The target is a bacterial plasmid maintenance system killer protein, and the binder is a nanobody (VHH) directed at a patch of its helices and loops.

Target sequence: MIKNFKDKETERLFKTGISKKLPSHIIKTAIRKLDMLDAAYEIKDLEIPPGNRLERLKGNLKEYYSIRINDQYRIIFKFEQGNAYDVQIIDYHK

Starting nanobody: EVQLVESGGGLVQAGGSLRLSCVASGIIVGLVSIAWYRQPPGNERDWVATIGLGSIFYADSVKGRFTVSRDNAKNTLYLQMNSLEPEDTATYYCWDRLNRIWGQGTLVTVSS

Backbone model:
């Protein structure tokens, strides 16, 4: 289950279903992916569907995993013992 | 087709309690995240609470007073409202935020 968020906009989206700052075209997909993350018992649950493109990040973010929203946006998070921490939607376009 | 039907609203004295129900069809309430919203008279809809697949969140204004729950056998969500205040007067809605489906709403009036 999701325990906390890295940023307020990701937190607002998951709690309320609404975001004023994130692009409107990603909102439904972002909520769906966050719901998958909230439901996951173990990290391998997120390998399905394959479009998640689950991967472990490298370098400064080596404790983090990533699942894909689209070509530009991803959800990054730490995952331990069925729980997700520091959940954040990020723009990879930057 | 997804339908959500709220009930249990009414008139209550300040300090009282009500339990709202949201009966769902076309979805399984244990498999989706659903939000409760309220619309005070003459105002926009305000977020109240969300029951997710693993987590539950509340607006600061209702924390400690309101509780969300599920009854999977009845395919129903509940909003237990305690210590009601006149500011809680609103039409209450449940919302399937993935399918963007609202219920019809149930009116709660809290008198002084």
């Amino acid at each position: 289950m999701i325990k906390n968020f890295k940023d307020k906009e990701t937190e607002r989206l998951f709690k309320t279903g609404i975001s004023k700052k994130l692009p409107s075209h990603i909102i439904k997909t972002a909520i769906r992916k966050l719901d998958m993350l909230d439901a996951a018992y173990e990290i391998k649950d997120l390998e399905i569907p394959p479009g998640n493109r689950l991967e472990r990040l490298k370098g400064n973010l080596k404790e983090y995993y990533s699942i894909r929203i689209n070509d530009q946006y991803r959800i990054i998070f730490k995952f331990e013992q069925g729980n997700a921490y520091d959940v954040q939607i990020i723009d990879y376009h930057k | 087709e997804v339908q959500l039907v709220e009930s249990g609203g009414g008139l209550v004295q300040a300090g009282g309690s009500l339990r709202l129900s949201c009966v769902a069809s076309g979805i399984i309430v244990g498999l989706v995240s659903i939000a409760w919203y309220r619309q005070p008279p003459g105002n926009e809809r305000d977020w109240v609470a969300t029951i997710g697949l693993g987590s539950i969140f509340y607006a600061d204004s209702v924390k400690g007073r309101f509780t969300v729950s599920r009854d999977n056998a009845k395919n129903t969500l509940y909003l237990q409202m305690n210590s009601l205040e006149p500011e809680d007067t609103a039409t209450y809605y449940c919302w399937d935020r993935l399918n963007r489906i609202w219920g019809q709403g149930t009116l709660v009036t809290v008198s002084s």

With each chain numbered sequentially, the site comprises the target's N-terminus (Met1 to Phe5), a helix end and loop (Leu13 to Ile18), and a helical face carrying Ile31, Asp35 and Asp38 that leads on to Tyr41. All structures and binding effects here come from computational prediction rather than laboratory measurement. Each step is compared with the incumbent, the best design so far.

## Step 1: positions 50 and 97

Thr50Val in CDR2 and Arg97Ser in CDR3 have a strongly negative predicted effect. Thr50 and Arg97 hydrogen-bond to the target backbone at Lys15 and Phe14 respectively, and Arg97 also forms a salt bridge with Asp35. The variant cannot be placed reliably, so its contacts are unknown.

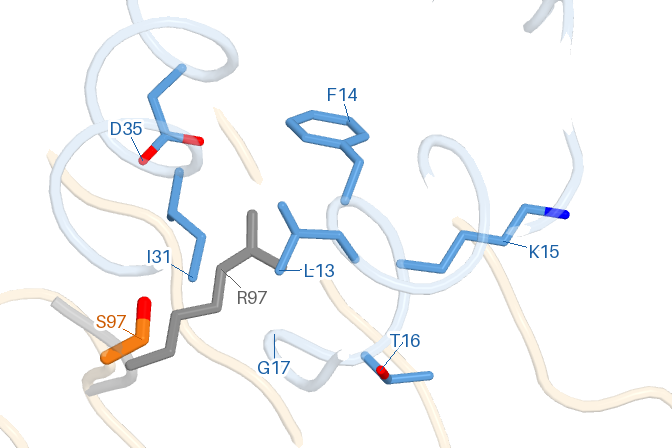
Arg97Ser overlaid on the incumbent's pose, with the old side chain gray, the new one orange, and target residues including Phe14, Ile31 and Asp35 blue. Throughout, dashed lines are the polar contacts of just the one model drawn; the description keeps to bonds found in a majority of the models.

## Step 2: positions 52 and 54

For Gly52Met and Gly54Asp in CDR2, the predicted effect is strongly negative. Met52 reaches target Phe14 and Asp54 meets Met1, but the backbones of binder residues 53 to 55 all lose their hydrogen bonds to target Asp38. Added bulk or repulsion between carboxylates may displace the loop.

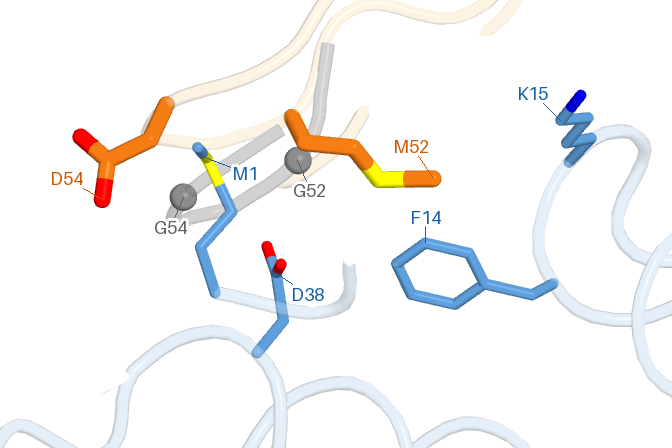
Gly52Met and Gly54Asp beside target Met1, Phe14 and Asp38.

## Step 3: positions 57 and 95

Phe57Asp in CDR2 with Trp95Asp in CDR3 gives a large negative predicted effect. Position 57 keeps target Lys15 but loses Phe14, and position 95 gives up Gly17 and Ile18. Small charged groups are probably poor substitutes for rings against these largely nonpolar partners.

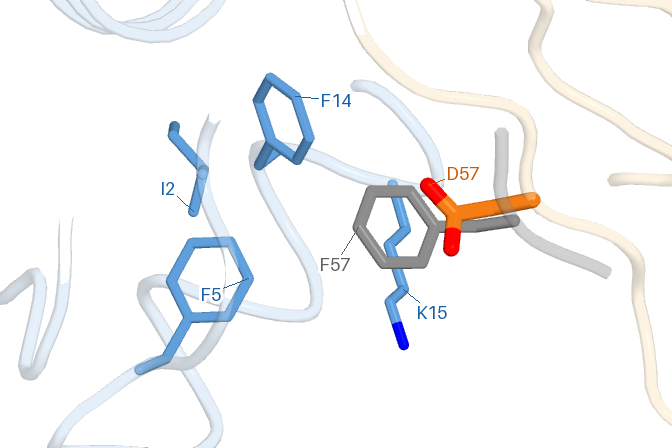
Phe57Asp near target Phe14 and Lys15.

## Step 4: positions 50 and 55

The CDR2 changes Thr50Asn and Ser55Leu are strongly negative in the prediction. Thr50 bonds to the target's Lys15 backbone, and the Ser55 hydroxyl to Asp38, a bond leucine cannot make. No dependable model of the complex emerges to show what replaces them.

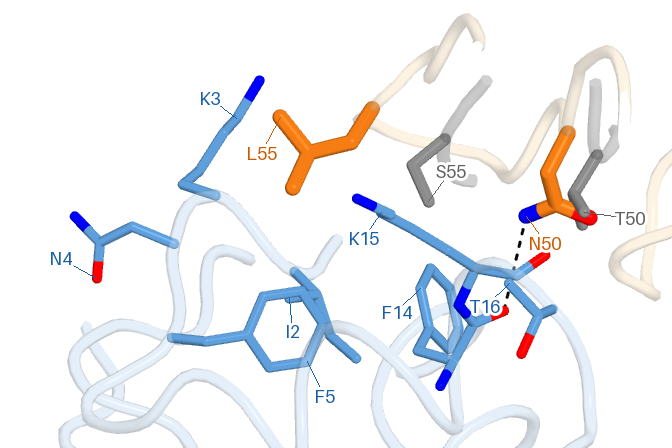
Thr50Asn and Ser55Leu with target Ile2, Phe14 and Lys15.

## Step 5: positions 54 and 98

Gly54Leu, paired with Leu98Asn in CDR3, has a strongly negative predicted effect. Leu54 touches target Met1, while binder positions 53 and 54 lose their backbone bonds to Asp38. Asn98 trades packing against target Ile31 and Arg32 for a hydrogen bond to Asp35, apparently too little compensation.

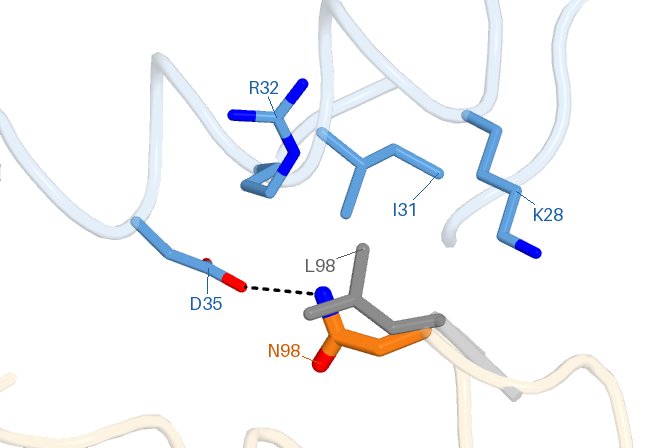
Leu98Asn beside target Ile31, Arg32 and Asp35.

## Step 6: positions 54 and 57

With Gly54Lys and Phe57Trp the predicted effect is positive, and both enter the incumbent. Lys54 keeps the backbone bond to target Asp38, lies against Met1, Asp38, Ala39 and Tyr41, and bonds to the backbone of Ala39 and Ala40. Trp57 adds target Ile2 and Phe5 to the Phe14 and Lys15 contacts. Lysine plausibly suits the free carbonyls at a helix end, and the larger ring covers more hydrophobic surface, though neither change is tested alone.

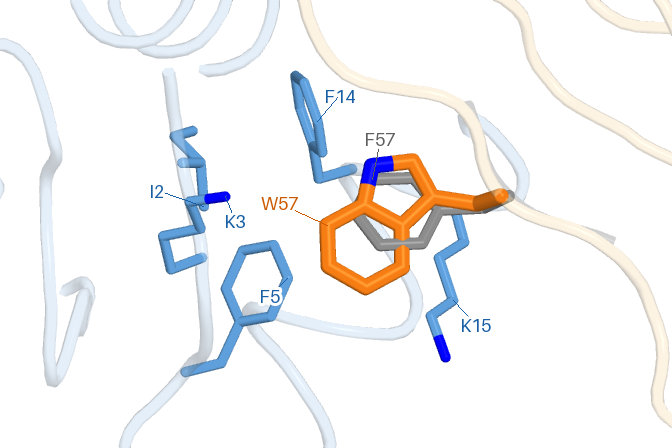
Phe57Trp among target Ile2, Phe5, Phe14 and Lys15.

## Step 7: positions 54 and 57

Lys54Gly and Trp57Arg produce a large negative predicted effect. Gly54 retains only the backbone bond to target Asp38. Arg57 bonds to the target's Ile2 backbone and still touches Lys15, but leaves Phe5 and Phe14. Reduced packing at both positions is a likely cause.

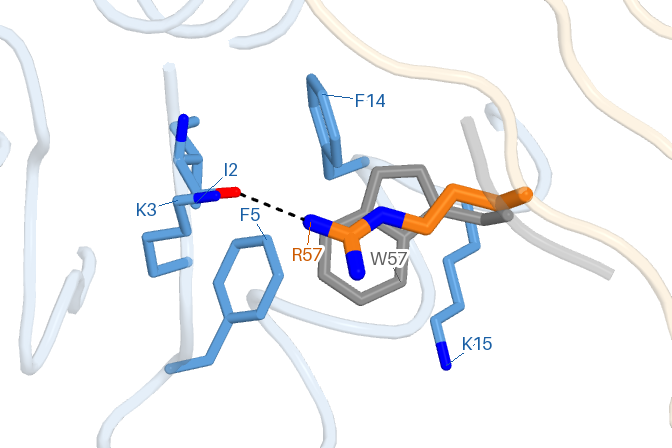
Trp57Arg near target Ile2, Phe5, Phe14 and Lys15.

## Step 8: positions 57 and 98

The predicted effect of Trp57Tyr with Leu98Asn is negative. Tyr57 holds target Phe14 and Lys15 but does not reach Ile2 or Phe5. Leu98, which in this incumbent rests on target Lys28 and Arg32, gives way to an asparagine bonded to Asp35. Both changes appear to sacrifice nonpolar contact.

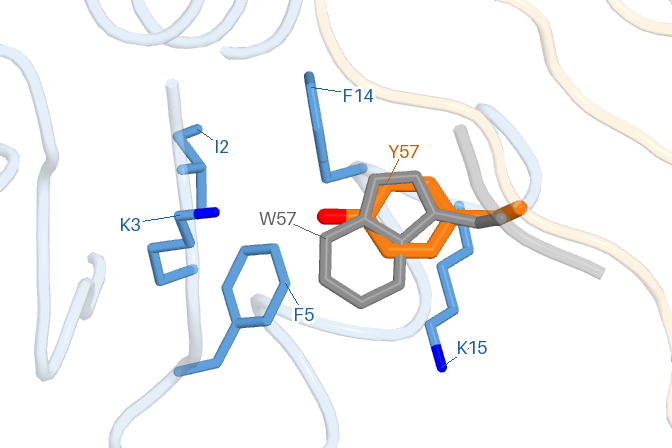
Trp57Tyr with target Ile2, Phe5, Phe14 and Lys15.

## Step 9: positions 33 and 97

Ser33Ile in CDR1 and Arg97Thr come out strongly negative in the prediction. Ile33 exchanges a hydrogen bond to target Asp35 for packing against Phe14 and Asp35. Thr97 touches target Thr16 and Gly17, without arginine's salt bridge or Ile31 contact. Framework Tyr37 and Trp47 also lose bonds to the target backbone, suggesting a wider shift.

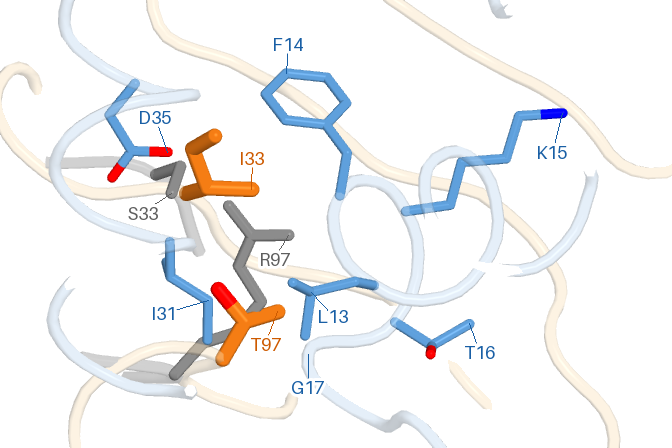
Ser33Ile and Arg97Thr near target Phe14, Thr16 and Asp35.

## Step 10: positions 33 and 97

For Ser33Asn with Arg97Gly, the predicted effect is large and negative. Asn33 bonds to the target's Phe14 backbone instead of Asp35, and Gly97 only grazes Gly17 and Ile31. Leaving Asp35 without either partner, or emptying the space beside Ile31, could account for this.

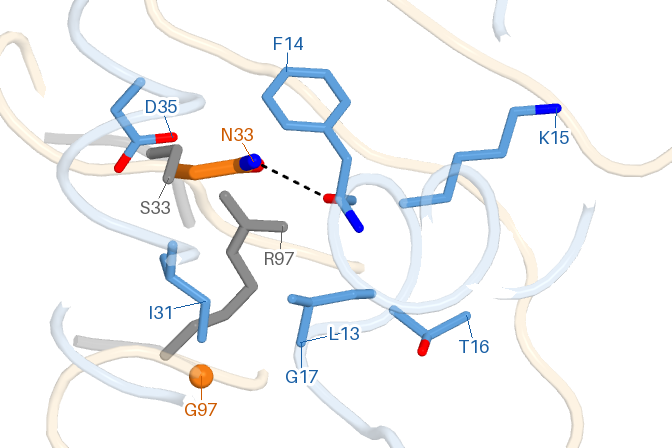
Ser33Asn and Arg97Gly beside target Phe14, Ile31 and Asp35.

## Step 11: positions 55 and 98

Ser55Asn and Leu98Arg have a strongly negative predicted effect. Asn55 loses both of serine's bonds to target Asp38, and Arg98 makes only glancing contact, perhaps repelled by target Lys28 and Arg32. Binder Ser33 and Leu53 also lose their bonds to Asp35 and Asp38 respectively.

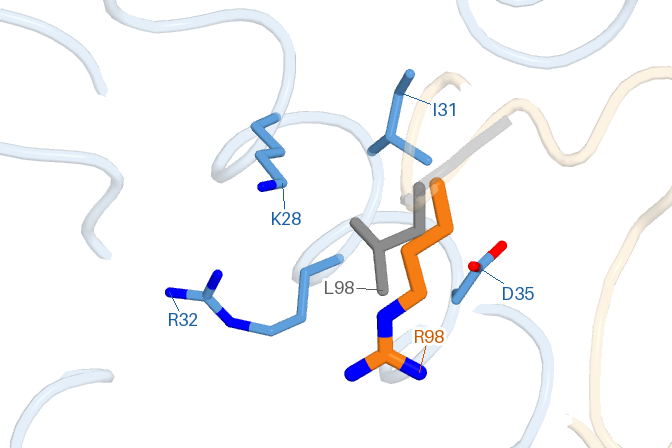
Leu98Arg near target Lys28, Ile31, Arg32 and Asp35.

## Step 12: positions 53 and 55

Combining Leu53Tyr and Ser55Leu in CDR2 gives a strongly negative predicted effect. Tyr53 leaves target Asp35 and gains a hydrogen bond to Tyr41, but Leu55 merely rests on Met1. Binder positions 54 and 55 both stop bonding to Asp38, which probably outweighs the gain.

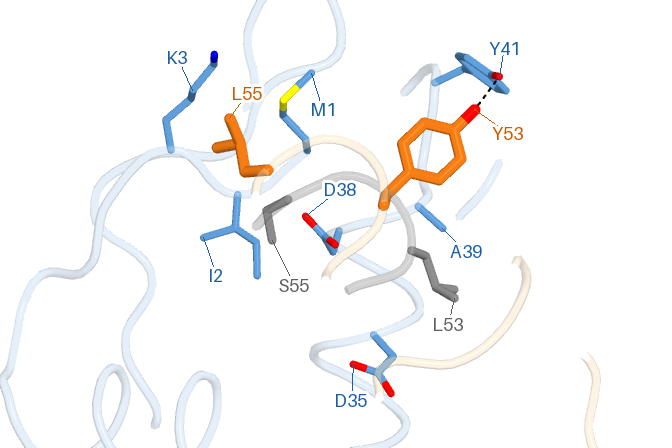
Leu53Tyr and Ser55Leu with target Met1, Asp38 and Tyr41.

## Step 13: positions 53 and 98

Leu53Lys plus Leu98Ala is negative in the prediction. Lys53 preserves the backbone bond to target Asp38 and the Ala39 contact, but no longer lies against Asp35. Alanine seems too short to replace leucine against target Lys28 and Arg32.

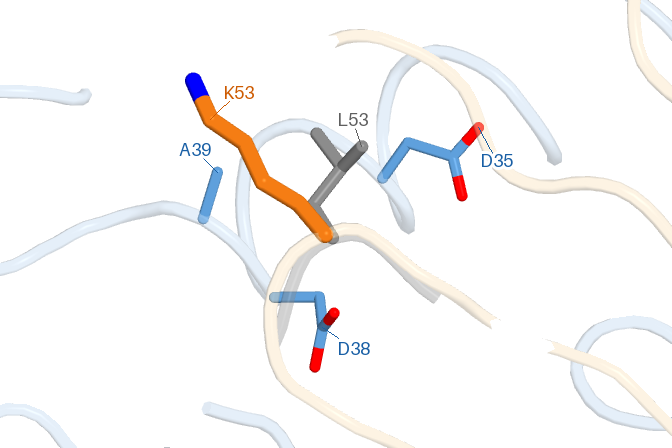
Leu53Lys beside target Asp35, Asp38 and Ala39.

## Step 14: positions 50 and 54

With Thr50Tyr and Lys54Val, the predicted effect is strongly negative. Tyr50 leans on target Phe14 and Lys15 without threonine's hydrogen bond. Val54 still touches target Met1 and Asp38 but makes none of lysine's hydrogen bonds, and binder Leu53 loses its bond too. Packing alone seems not to replace these polar contacts.

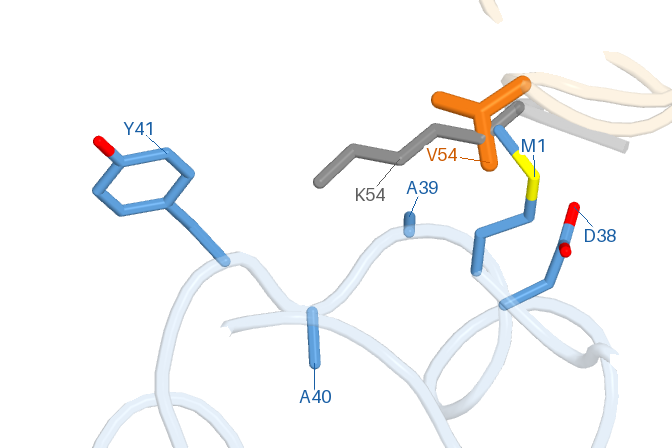
Lys54Val near target Met1, Asp38, Ala39 and Ala40.

## Step 15: positions 52 and 55

Gly52Arg and Ser55Leu bring a large negative predicted effect. In the incumbent, Gly52 brushes target Asp38 and Ser55 bonds to it. Crowding there is conceivable, but the variant's placement is too uncertain to tell.

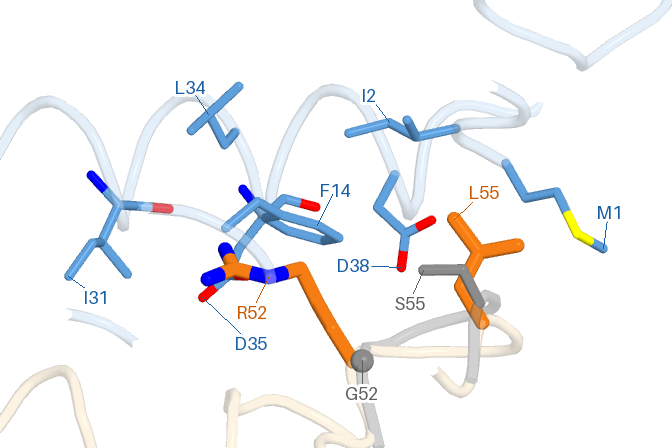
Gly52Arg and Ser55Leu overlaid on the incumbent's pose, near target Phe14, Asp35 and Asp38.

## Step 16: positions 30 and 32

Gly30Ser and Val32Thr in CDR1 have a positive predicted effect, and both are carried forward. Neither position makes lasting contact with the target before or after, although binder Trp57 now also touches target Lys3. The contacts do not clearly explain the result; an indirect effect on loop shape is possible.

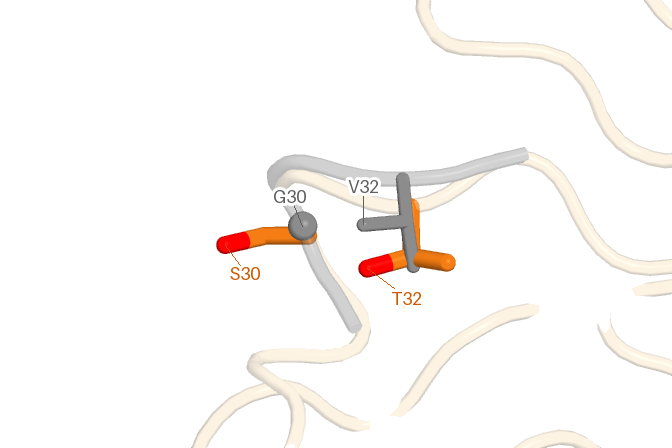
Gly30Ser and Val32Thr, with no target residue close enough to draw.

## Step 17: positions 55 and 99

For Ser55Gln with Asn99Asp in CDR3, the predicted effect is negative. Gln55 keeps a side-chain bond to target Asp38 and reaches Met1 and the Ile2 backbone, but binder positions 53 and 55 lose their backbone bonds to Asp38. The longer side chain may push the loop away. Position 99 only skims target Lys28 in either form.

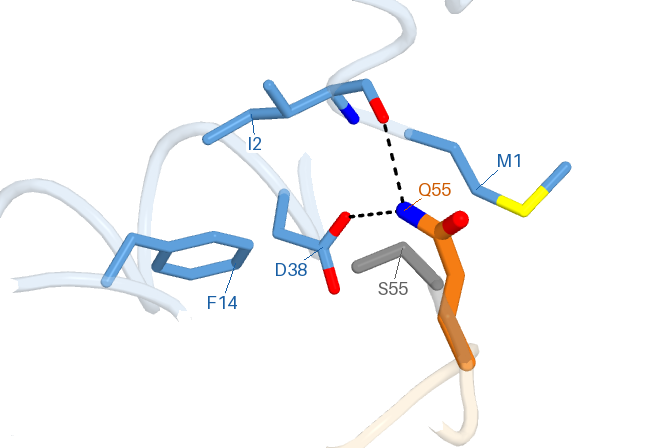
Ser55Gln beside target Met1, Ile2 and Asp38.

## Step 18: positions 97 and 100

The CDR3 changes Arg97Ile and Arg100Lys give a positive predicted effect and join the incumbent. Ile97 sits against target Thr16 and Ile31, giving up the Asp35 salt bridge and the Phe14 backbone bond. Lys100 keeps arginine's bond to the target's Gly17 backbone, and binder Trp95 replaces Tyr37 in bonding to the Thr16 backbone.

The salt bridge thus appears dispensable, perhaps when a sizeable hydrophobic group takes its place. The earlier replacements of Arg97 are smaller and come with changes to Ser33 or Thr50, so either factor could explain the difference, and Lys100 may contribute too.

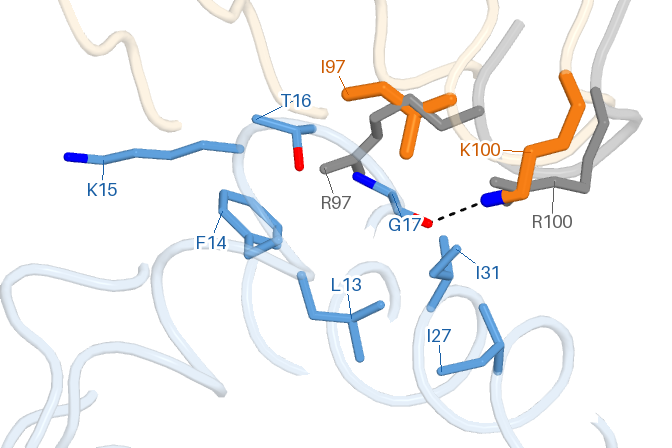
Arg97Ile and Arg100Lys near target Thr16, Gly17 and Ile31.

## The resulting design

The best design comes from step 18 and carries Gly30Ser, Val32Thr, Gly54Lys, Phe57Trp, Arg97Ile and Arg100Lys. Their predicted effect relative to the start is strongly positive, and the interface is modelled with confidence.

Final sequence: EVQLVESGGGLVQAGGSLRLSCVASGIIVSLTSIAWYRQPPGNERDWVATIGLKSIWYADSVKGRFTVSRDNAKNTLYLQMNSLEPEDTATYYCWDILNKIWGQGTLVTVSS

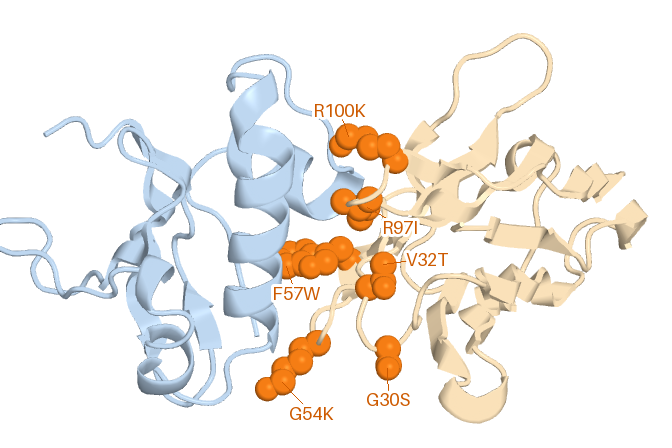
The whole final complex, with the target pale blue, the binder pale orange and the changed side chains as orange spheres.

## What the target wants

The predictions favor a CDR2 whose backbone at positions 53 to 55 bonds to target Asp38, with glycine at 52, leucine at 53 and a small hydroxyl at 55. They favor lysine at 54 by the helix end and a large aromatic at 57 over target Ile2, Phe5 and Phe14. Small polar residues at 33 and 50 supply bonds to target Asp35 and the Lys15 backbone. In CDR3, aliphatic residues at 97 and 98 cover target Ile31, while Trp95 and Lys100 bond to the target backbone.

Because changes come in pairs, each individual preference is an inference. The predictions disfavor bulk at 52 or 55, acidic or aliphatic residues at 54, smaller or charged residues at 57, polar or short ones at 98, and replacing Ser33 or Thr50.